# A two-helix minibinder against ATP synthase subunit delta

The site on ATP synthase subunit delta from an unclassified Alkalinema posed a mixed chemical problem. Its helices presented nonpolar side chains bordered by charged ones, so a binder had to cover a greasy surface while accommodating the charges around it. Every structure here came from a model, and effects on binding were predicted by evaluating those interfaces, not measured.

Target sequence, possibly a single domain: MQGNKILDTKVLDPYAQALLALAQSSNLVEAFGDDARLISETVNSSEELQTFLESPFSGDEAKKNVLKQLFGGKIQPFMENFLMLLVDRRRIMFLAGICQQYQVLMRKLKGIVLAEVRSVVELTDAQKDQIKQRVQAVTNANEVEIESEIDPSLIGGVVIKAGSQVIDASLKGQLRQISLRLAGLG

Starting binder, 68 residues: MSEEEEKEEKKELKKIYKEMKQDAQELLEEYKKSGGGKDPEERKKKKQMYKLLKALAKYLDKELEELD

Backbone model:
Amino acid sequence: MQGNKILDTKVLDPYAQALLALAQSSNLVEAFGDDARLISETVNSSEELQTFLESPFSGDEAKKNVLKQLFGGKIQPFMENFLMLLVDRRRIMFLAGICQQYQVLMRKLKGIVLAEVRSVVELTDAQKDQIKQRVQAVTNANEVEIESEIDPSLIGGVVIKAGSQVIDASLKGQLRQISLRLAGLG
Amino acid sequence: MSEEEEKEEKKELKKIYKEMKQDAQELLEEYKKSGGGKDPEERKKKKQMYKLLKALAKYLDKELEELD
């Protein structure tokens, strides 16, 4: 499905825009954001769930029951109703994409920069805080969110993608920064 | 990027947006015909869904105009 990334986003965008409009009028923007994150993470982490939701051979009631079991009582009541609507209209395969696009729109609305971080090992909370501070300083964002992924192919350190900017905080760059600070203090 | 590929992409996107709008309008008509029940929570849910569908139809109209 290469080459249709932009078209897919344009198909999902009206749904995400409508959700944001409702969320704004209901003062639920952050709550829907939390729900969208939970839903997209859950669906994207399970190939079996994706296949089940996309299958035309799974009945609508079965899909609704699974969604209620996964998210019932854990997300806003309207979001539960929205999931049921997508099943009824045979558009539930778009669920994860719509939720992802909602998060994009919400971050734009709130001035939040998403920092996509790849690292060799799992980041500690202290390392996440340092990355947030560096990204915030470079981008002048109101707030920074971290999405981390372990990439064993990295030589060392971390690579940070924040919007169109790439910040190389590799071990080599960190050692150079420490060396410059020692020279400046000496 | 060829003129023919852009034209075909726009045509496909227009078709999809029109189908989505038609679905939303059908649901909006159903909500207009259904009276509120006696349960205030069900009325609130229907009102919220109506707002969503109106917003969806509005955004689709905007996108269709931009493709013309």

The binder's first helix ran past target Leu7, Lys10, Val11, Pro14, Tyr15, Arg89 and Arg91. Its second covered target Pro14, Ala18, Leu19, Leu22, Phe78 and Phe82. All mutations were in the binder, and each variant was compared with its parent, the best design up to that point.

## 1. M49L, Y59R

Binder Met49 lay against target Phe78, Asn81 and Leu85, and Tyr59 against target Pro14, Gln17 and Ala18. Following M49L and Y59R, the complex showed essentially unchanged predicted binding, and the parent stayed. Leu49 lost Leu85, while Arg59 lost Ala18 but formed a salt bridge with target Asp13. The new charge pair may have offset the lost packing.

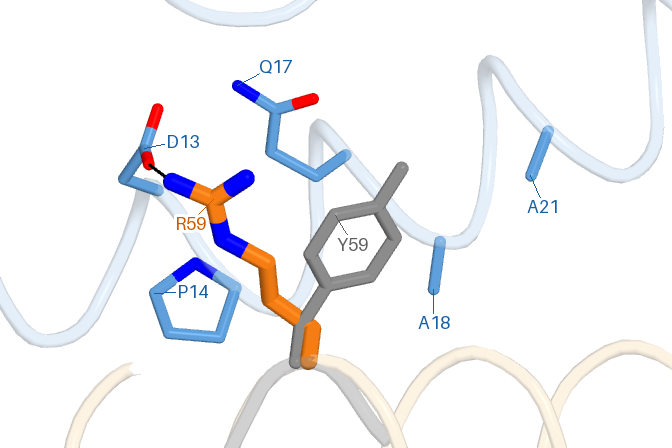
Y59R beside target Asp13, Pro14, Gln17 and Ala18, with the old side chain gray, the new one orange and target residues blue. Throughout, dashed lines are the polar contacts of just the one model drawn; the text goes by what most predictions agree on, which may be fewer bonds.

## 2. E12L, L52A, L53D

Binder Leu52 nestled among target Ala18, Leu19, Phe78 and Phe82, whereas Glu12 and Leu53 only grazed target Leu7 and Leu85, respectively. With these mutations applied, binding was expected to go down sharply. No reliable binding arrangement emerged. Alanine probably left the hydrophobic pocket underfilled, though an aspartate next door could also have hurt.

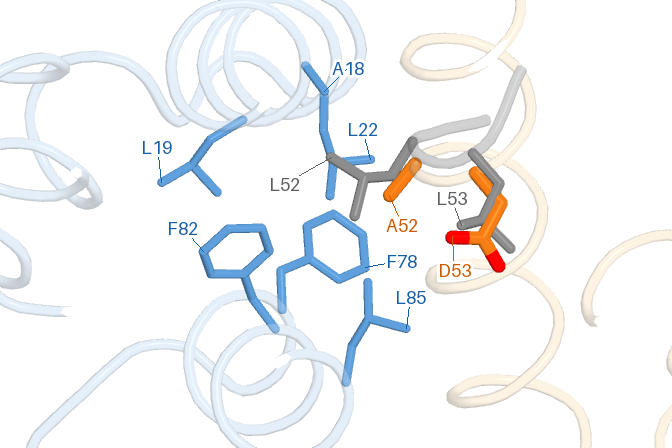
L52A and L53D near target Ala18, Leu19, Phe78, Phe82 and Leu85.

## 3. E19D, D23R

Binder Asp23 formed salt bridges with target Arg89 and Arg91, and Glu19 brushed Arg91. There was reason to expect that E19D and D23R made binding much weaker. The model could not place the variant with confidence. The likeliest cause was repulsion, since a positive side chain had replaced a negative one facing the arginines.

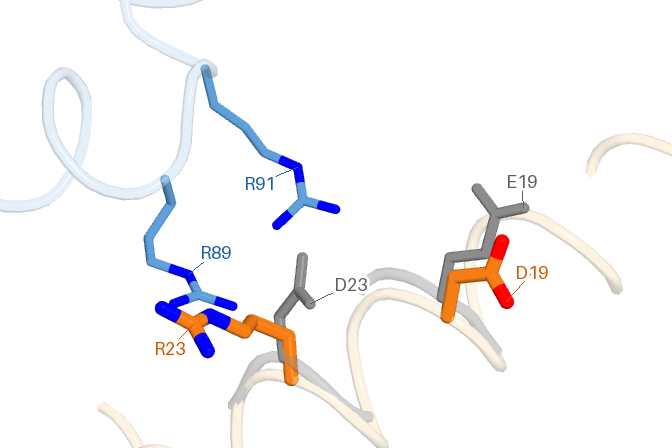
D23R and E19D near target Arg89 and Arg91, with the variant laid onto the parent's pose.

## 4. Y17Q, M20I, M49W, L60F

Binder Tyr17 hydrogen-bonded to the backbone of target Lys10 and, like Met20 and Leu60, touched target Pro14. Met20 also met target Tyr15, and Met49 covered target Phe78, Asn81 and Leu85. Following these mutations, the modelled complex showed impaired binding.

Gln17 kept the hydrogen bond and Trp49 kept the methionine's partners, while Phe60 spread onto target Val11 and Tyr15. However, binder positions 17, 20 and 56 all lost Pro14. Disturbed packing around that proline may have outweighed the gains.

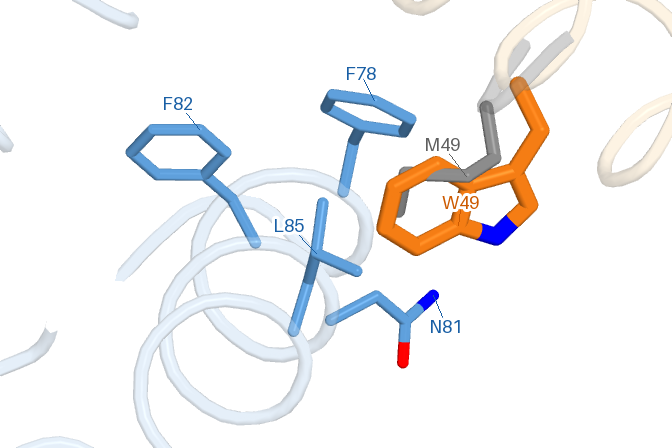
M49W beside target Phe78, Asn81, Phe82 and Leu85.

## 5. E9D, L27I, Q48I, Y59M

Binder Glu9 skimmed target Leu7, Leu27 rested on target Arg89, Gln48 on target Phe78, and Tyr59 on target Pro14, Gln17 and Ala18. With this set applied, predicted binding fell steeply. Asp9 hydrogen-bonded to target Asn4, Ile27 added target Leu85 and Ile48 added target Leu22, while Met59 lost Ala18 and binder Met20 lost Pro14. These contacts did not explain so large a drop.

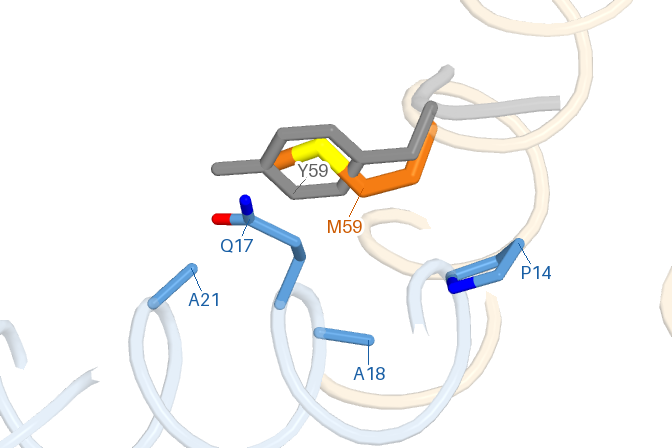
Y59M beside target Pro14, Gln17, Ala18 and Ala21.

## 6. Y17W, Q48E, M49L, L52Q

Binder Tyr17 engaged target Lys10 and Pro14, while Gln48, Met49 and Leu52 surrounded target Phe78. The modelling gave reason to expect far weaker binding from this combination, and it yielded no dependable pose. M49L had been tolerated in variant 1. More plausible culprits were the amide in the nonpolar pocket and the charge beside it, since both are costly to strip of water.

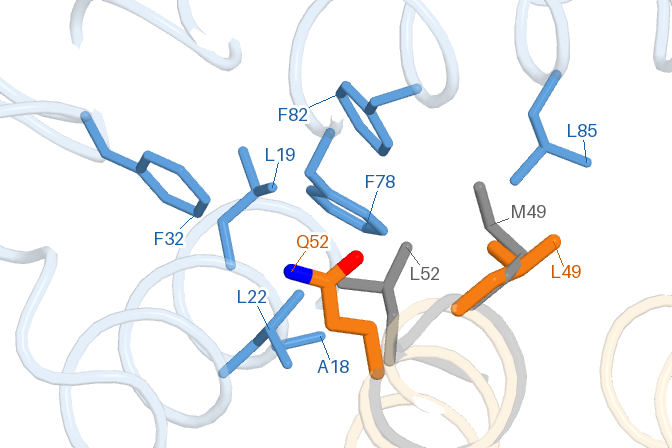
L52Q and M49L near target Leu19, Phe78, Phe82 and Leu85, with the variant laid onto the parent's pose.

## 7. E19Y, Y59P

Binder Glu19 lay at the fringe of target Arg91, and Tyr59 covered target Pro14, Gln17 and Ala18. Following E19Y and Y59P, the complex showed severely impaired predicted binding. Tyr19 remained peripheral, Pro59 lost Ala18, and binder Leu52 traded target Leu19 for Leu22. Proline cannot donate a backbone hydrogen bond, so it may have distorted the second helix.

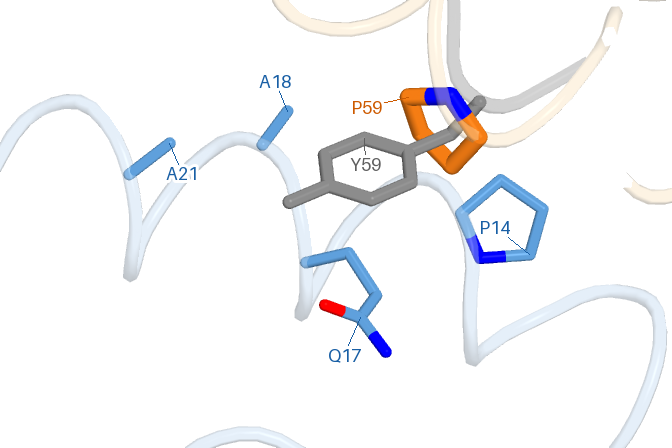
Y59P beside target Pro14, Gln17, Ala18 and Ala21.

## 8. D23S, L52W, L60I

Binder Asp23 paired with target Arg89 and Arg91, Leu52 occupied the pocket, and Leu60 touched target Pro14. When these mutations were applied, computed binding dropped heavily.

The binder shifted on the target. Trp52 touched target Leu22 and Phe78 but missed Ala18, Leu19 and Phe82, suggesting that it was too bulky to seat properly. Ser23 offered only a hydrogen bond to Arg89 in place of the salt bridges, and Ile60 made no lasting contact.

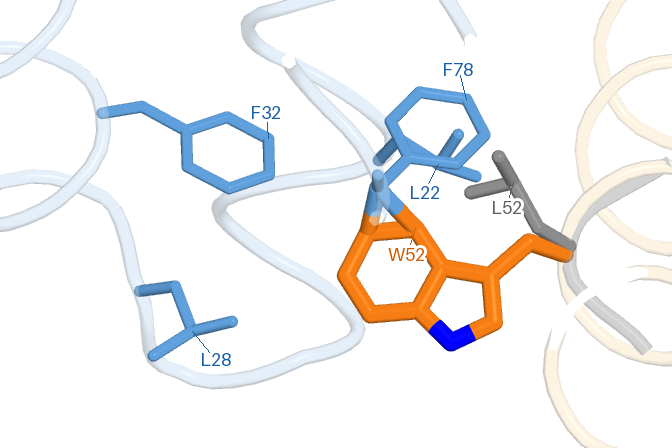
L52W near target Leu22, Leu28, Phe32 and Phe78, with the old binder laid onto the new pose.

## 9. E9N, Q48N, L52G, A55L

Binder Glu9 grazed target Leu7, Gln48 met target Phe78, Leu52 sat in the pocket, and Ala55 faced target Ala18. There was reason to expect that these mutations weakened binding. Asn9 hydrogen-bonded to target Asn4, but Asn48 and Gly52 hardly reached the target. Leu55 spread over target Ala18, Ala21 and Leu22, perhaps partly compensating for the vacated pocket.

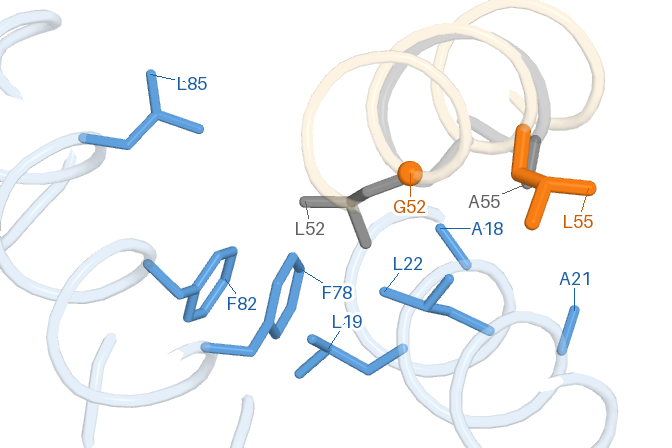
L52G and A55L near target Ala18, Leu19, Ala21, Leu22 and Phe78.

## 10. E9R, E12A, D23N, A55G

Binder Glu9 and Glu12 lightly touched target Leu7, Asp23 paired with target Arg89 and Arg91, and Ala55 met target Ala18. Following these mutations, predicted binding was greatly impaired, and no convincing complex emerged. Asn23 lacked the charge for salt bridges, Gly55 may have loosened the helix, and Arg9 added positive charge near target Lys10. Their effects could not be separated.

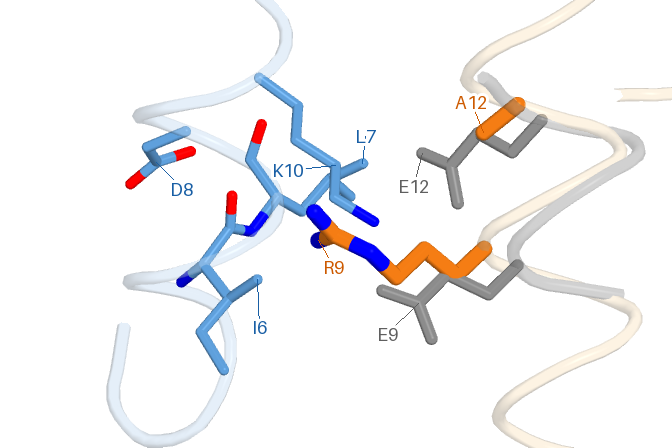
E9R and E12A near target Ile6, Leu7, Asp8 and Lys10, with the variant laid onto the parent's pose.

## 11. L53N, E63Y

Binder Leu53 just reached target Leu85, and Glu63 sat close to the like charge of target Asp13. With L53N and E63Y applied, binding was predicted to go up, and this variant became the parent. Asn53 stayed marginal, whereas Tyr63 hydrogen-bonded to Asp13 and lay against both it and target Pro14. Turning a repulsion into an attraction was the likeliest source of the gain, although neither mutation was tested alone.

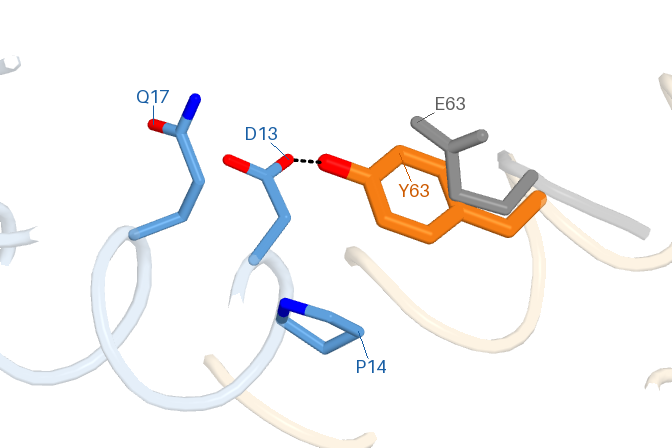
E63Y beside target Asp13, Pro14 and Gln17.

## 12. E26S, L52V, L56A

Binder Glu26 formed a salt bridge with target Arg89, Leu52 occupied the pocket, and Leu56 covered target Pro14, Tyr15 and Ala18. There was reason to expect much weaker binding from these mutations. Ser26 fell out of contact, Val52 reached only target Leu22 and Phe82, and Ala56 lost Ala18. Shrinking neighboring hydrophobic side chains probably hollowed out the interface, which new salt bridges elsewhere did not rescue.

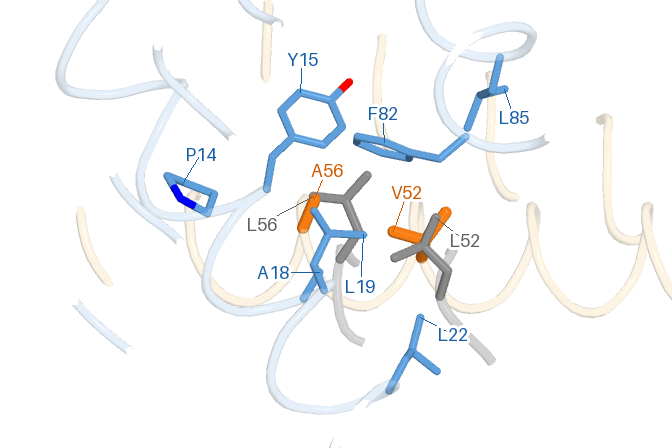
L52V and L56A near target Pro14, Tyr15, Ala18, Leu22 and Phe82.

## 13. I16E, K45D, L56D, L60K

Binder Ile16 touched target Leu7, Lys45 met target Asn81, and Leu56 and Leu60 both rested against target Pro14. Following these mutations, the complex showed far poorer predicted binding. The model found no trustworthy placement. Charged groups had replaced nonpolar ones facing a largely nonpolar surface, where burying them was probably too costly.

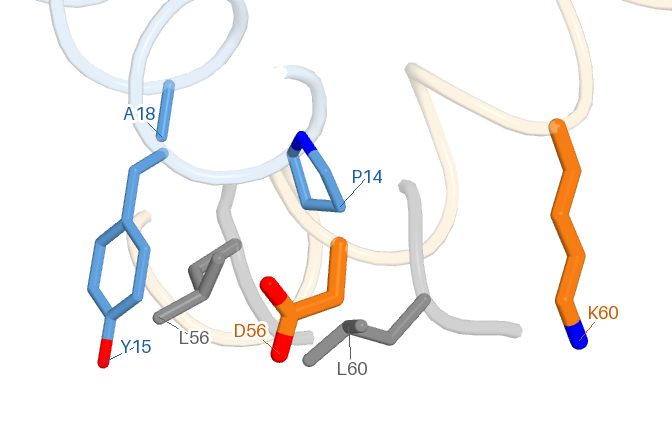
L56D and L60K near target Pro14, Tyr15 and Ala18, with the variant laid onto the parent's pose.

## 14. L52A, Y63L

Binder Leu52 contacted target Ala18, Leu19, Phe78 and Phe82, and Tyr63 hydrogen-bonded to target Asp13. With L52A and Y63L applied, binding was expected to fall sharply. The pose was again uncertain. Leucine could not supply the hydrogen bond, but the resemblance to variant 2, which shared L52A, pointed toward the underfilled pocket.

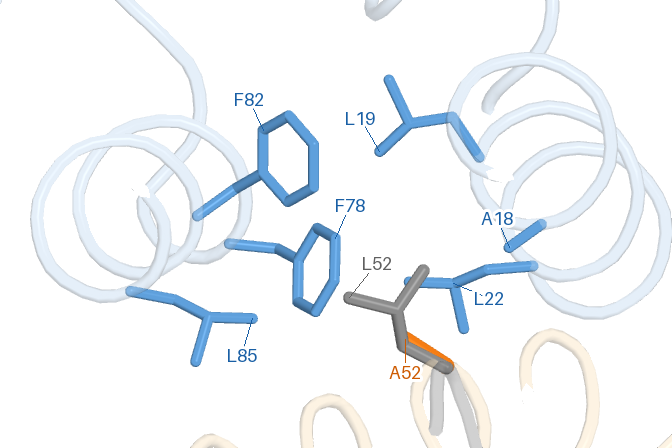
L52A among target Ala18, Leu19, Leu22, Phe78 and Phe82.

## 15. Q22K, L28V, E41Q, K45V

Binder Lys45 leaned on target Asn81, while Gln22, Leu28 and Glu41 had no persistent target contacts. There was reason to expect that these mutations strengthened binding, and the variant became the parent.

Val45 kept Asn81, Gln41 brushed target Pro77, and the binder's Lys22 and Val28 stayed out of contact. Nearby, binder Gln48 gained target Leu22. Removing charges at this edge may have let the helix settle, but the contacts offered no firm explanation.

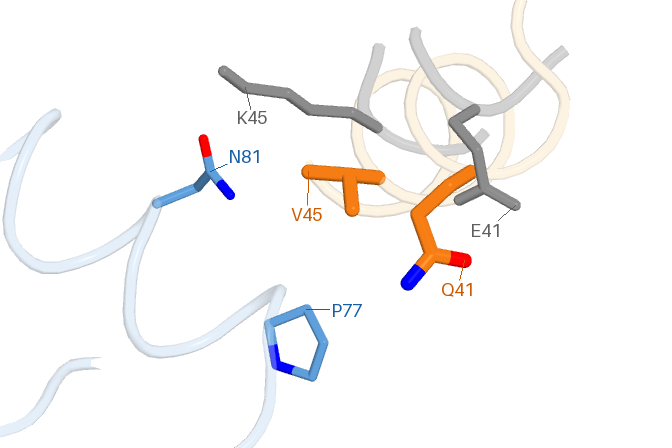
K45V and E41Q near target Pro77 and Asn81.

## 16. M20D, Q48L, L52F

Binder Met20 touched target Val11, Pro14, Tyr15 and Arg91, Gln48 lay against target Leu22 and Phe78, and Leu52 sat in the pocket. Following these mutations, the modelled complex showed improved binding, and all were carried forward.

Phe52 kept the leucine's partners and added target Leu85, apparently filling the pocket more fully without the displacement seen with tryptophan. Leu48 gave Leu22 and Phe78 a nonpolar neighbor. Asp20 hydrogen-bonded to Tyr15 and formed a salt bridge with Arg91, which also paired with binder Glu19 and released binder Asp23. Any of these changes could have contributed.

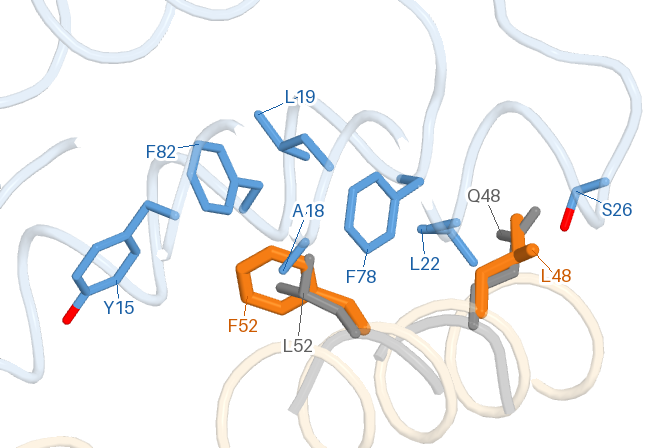
L52F and Q48L near target Ala18, Leu19, Leu22, Phe78 and Phe82.

## 17. M1I, E19I

Binder Met1 made no regular target contact, and Glu19 now formed a salt bridge with target Arg91. With M1I and E19I applied, predicted binding stayed about flat, so the parent was retained. Ile1 remained out of contact and Ile19 only grazed Arg91. The salt bridge seemed dispensable, perhaps because binder Asp20 already served that arginine.

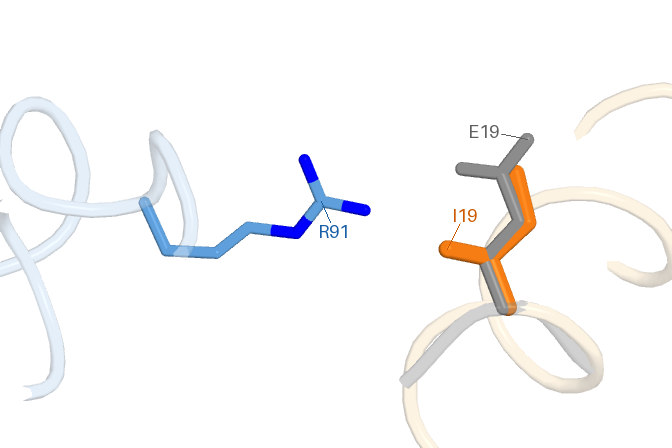
E19I beside target Arg91.

## 18. L56H, Y59Q

Binder Leu56 covered target Pro14, Tyr15 and Ala18, and Tyr59 covered target Pro14, Gln17 and Ala18. There was reason to expect that L56H and Y59Q made binding neither stronger nor weaker, and the parent stayed. His56 kept the leucine's contacts and hydrogen-bonded to target Arg89, which lost its salt bridge with binder Asp23. Gln59 gave up Ala18. Gains and losses may have roughly cancelled.

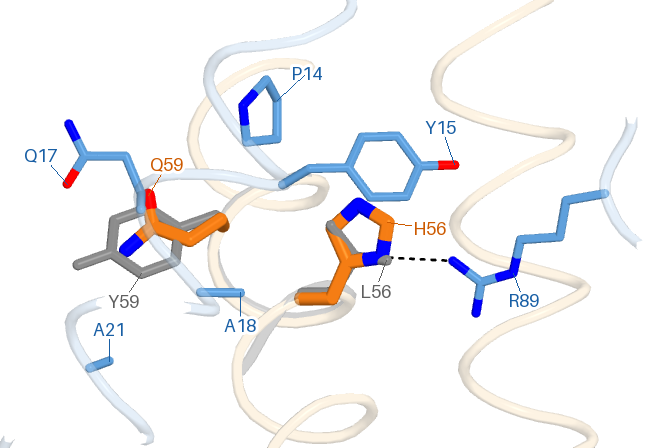
L56H and Y59Q near target Pro14, Tyr15, Gln17, Ala18 and Arg89.

## The final design and what the target wants

The best design was variant 16, carrying M20D, Q22K, L28V, E41Q, K45V, Q48L, L52F, L53N and E63Y. Its predicted binding was far better than that of the starting binder, and its interface was modelled with confidence.

Final sequence: MSEEEEKEEKKELKKIYKEDKKDAQELVEEYKKSGGGKDPQERKVKKLMYKFNKALAKYLDKYLEELD

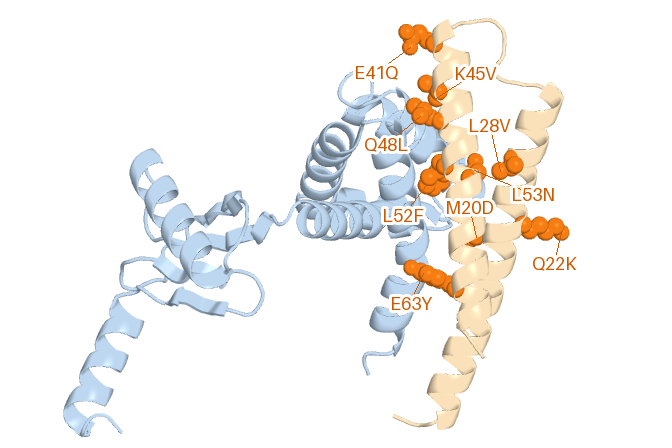
The whole final complex, with the target pale blue, the binder pale orange and side chains that differ from the start shown as orange spheres.

Because mutations came in groups, the lessons for individual positions remained inferences. Most consistently, the predictions favored phenylalanine or leucine at binder position 52, filling the pocket of target Ala18, Leu19, Phe78 and Phe82. Variants with a smaller residue, glutamine or tryptophan there all fared worse. Binder Leu48 and Met49 added nonpolar cover around target Phe78, while Leu56 and Leu60 covered target Pro14. Position 56 appeared to need an uncharged side chain of some bulk, with histidine tolerated.

At the rim, the predictions favored aspartates at binder positions 20 and 23, facing target Arg91 and Arg89, and tyrosine in place of glutamate at position 63, beside target Asp13. Every variant that replaced binder Asp23 did far worse, whereas the salt bridge from binder Glu19 was expendable. Position 59 accepted arginine or glutamine as well as tyrosine. The predictions argued against cavities or buried charges in the hydrophobic center, like charges facing each other at the rim, and proline within the contacting helix.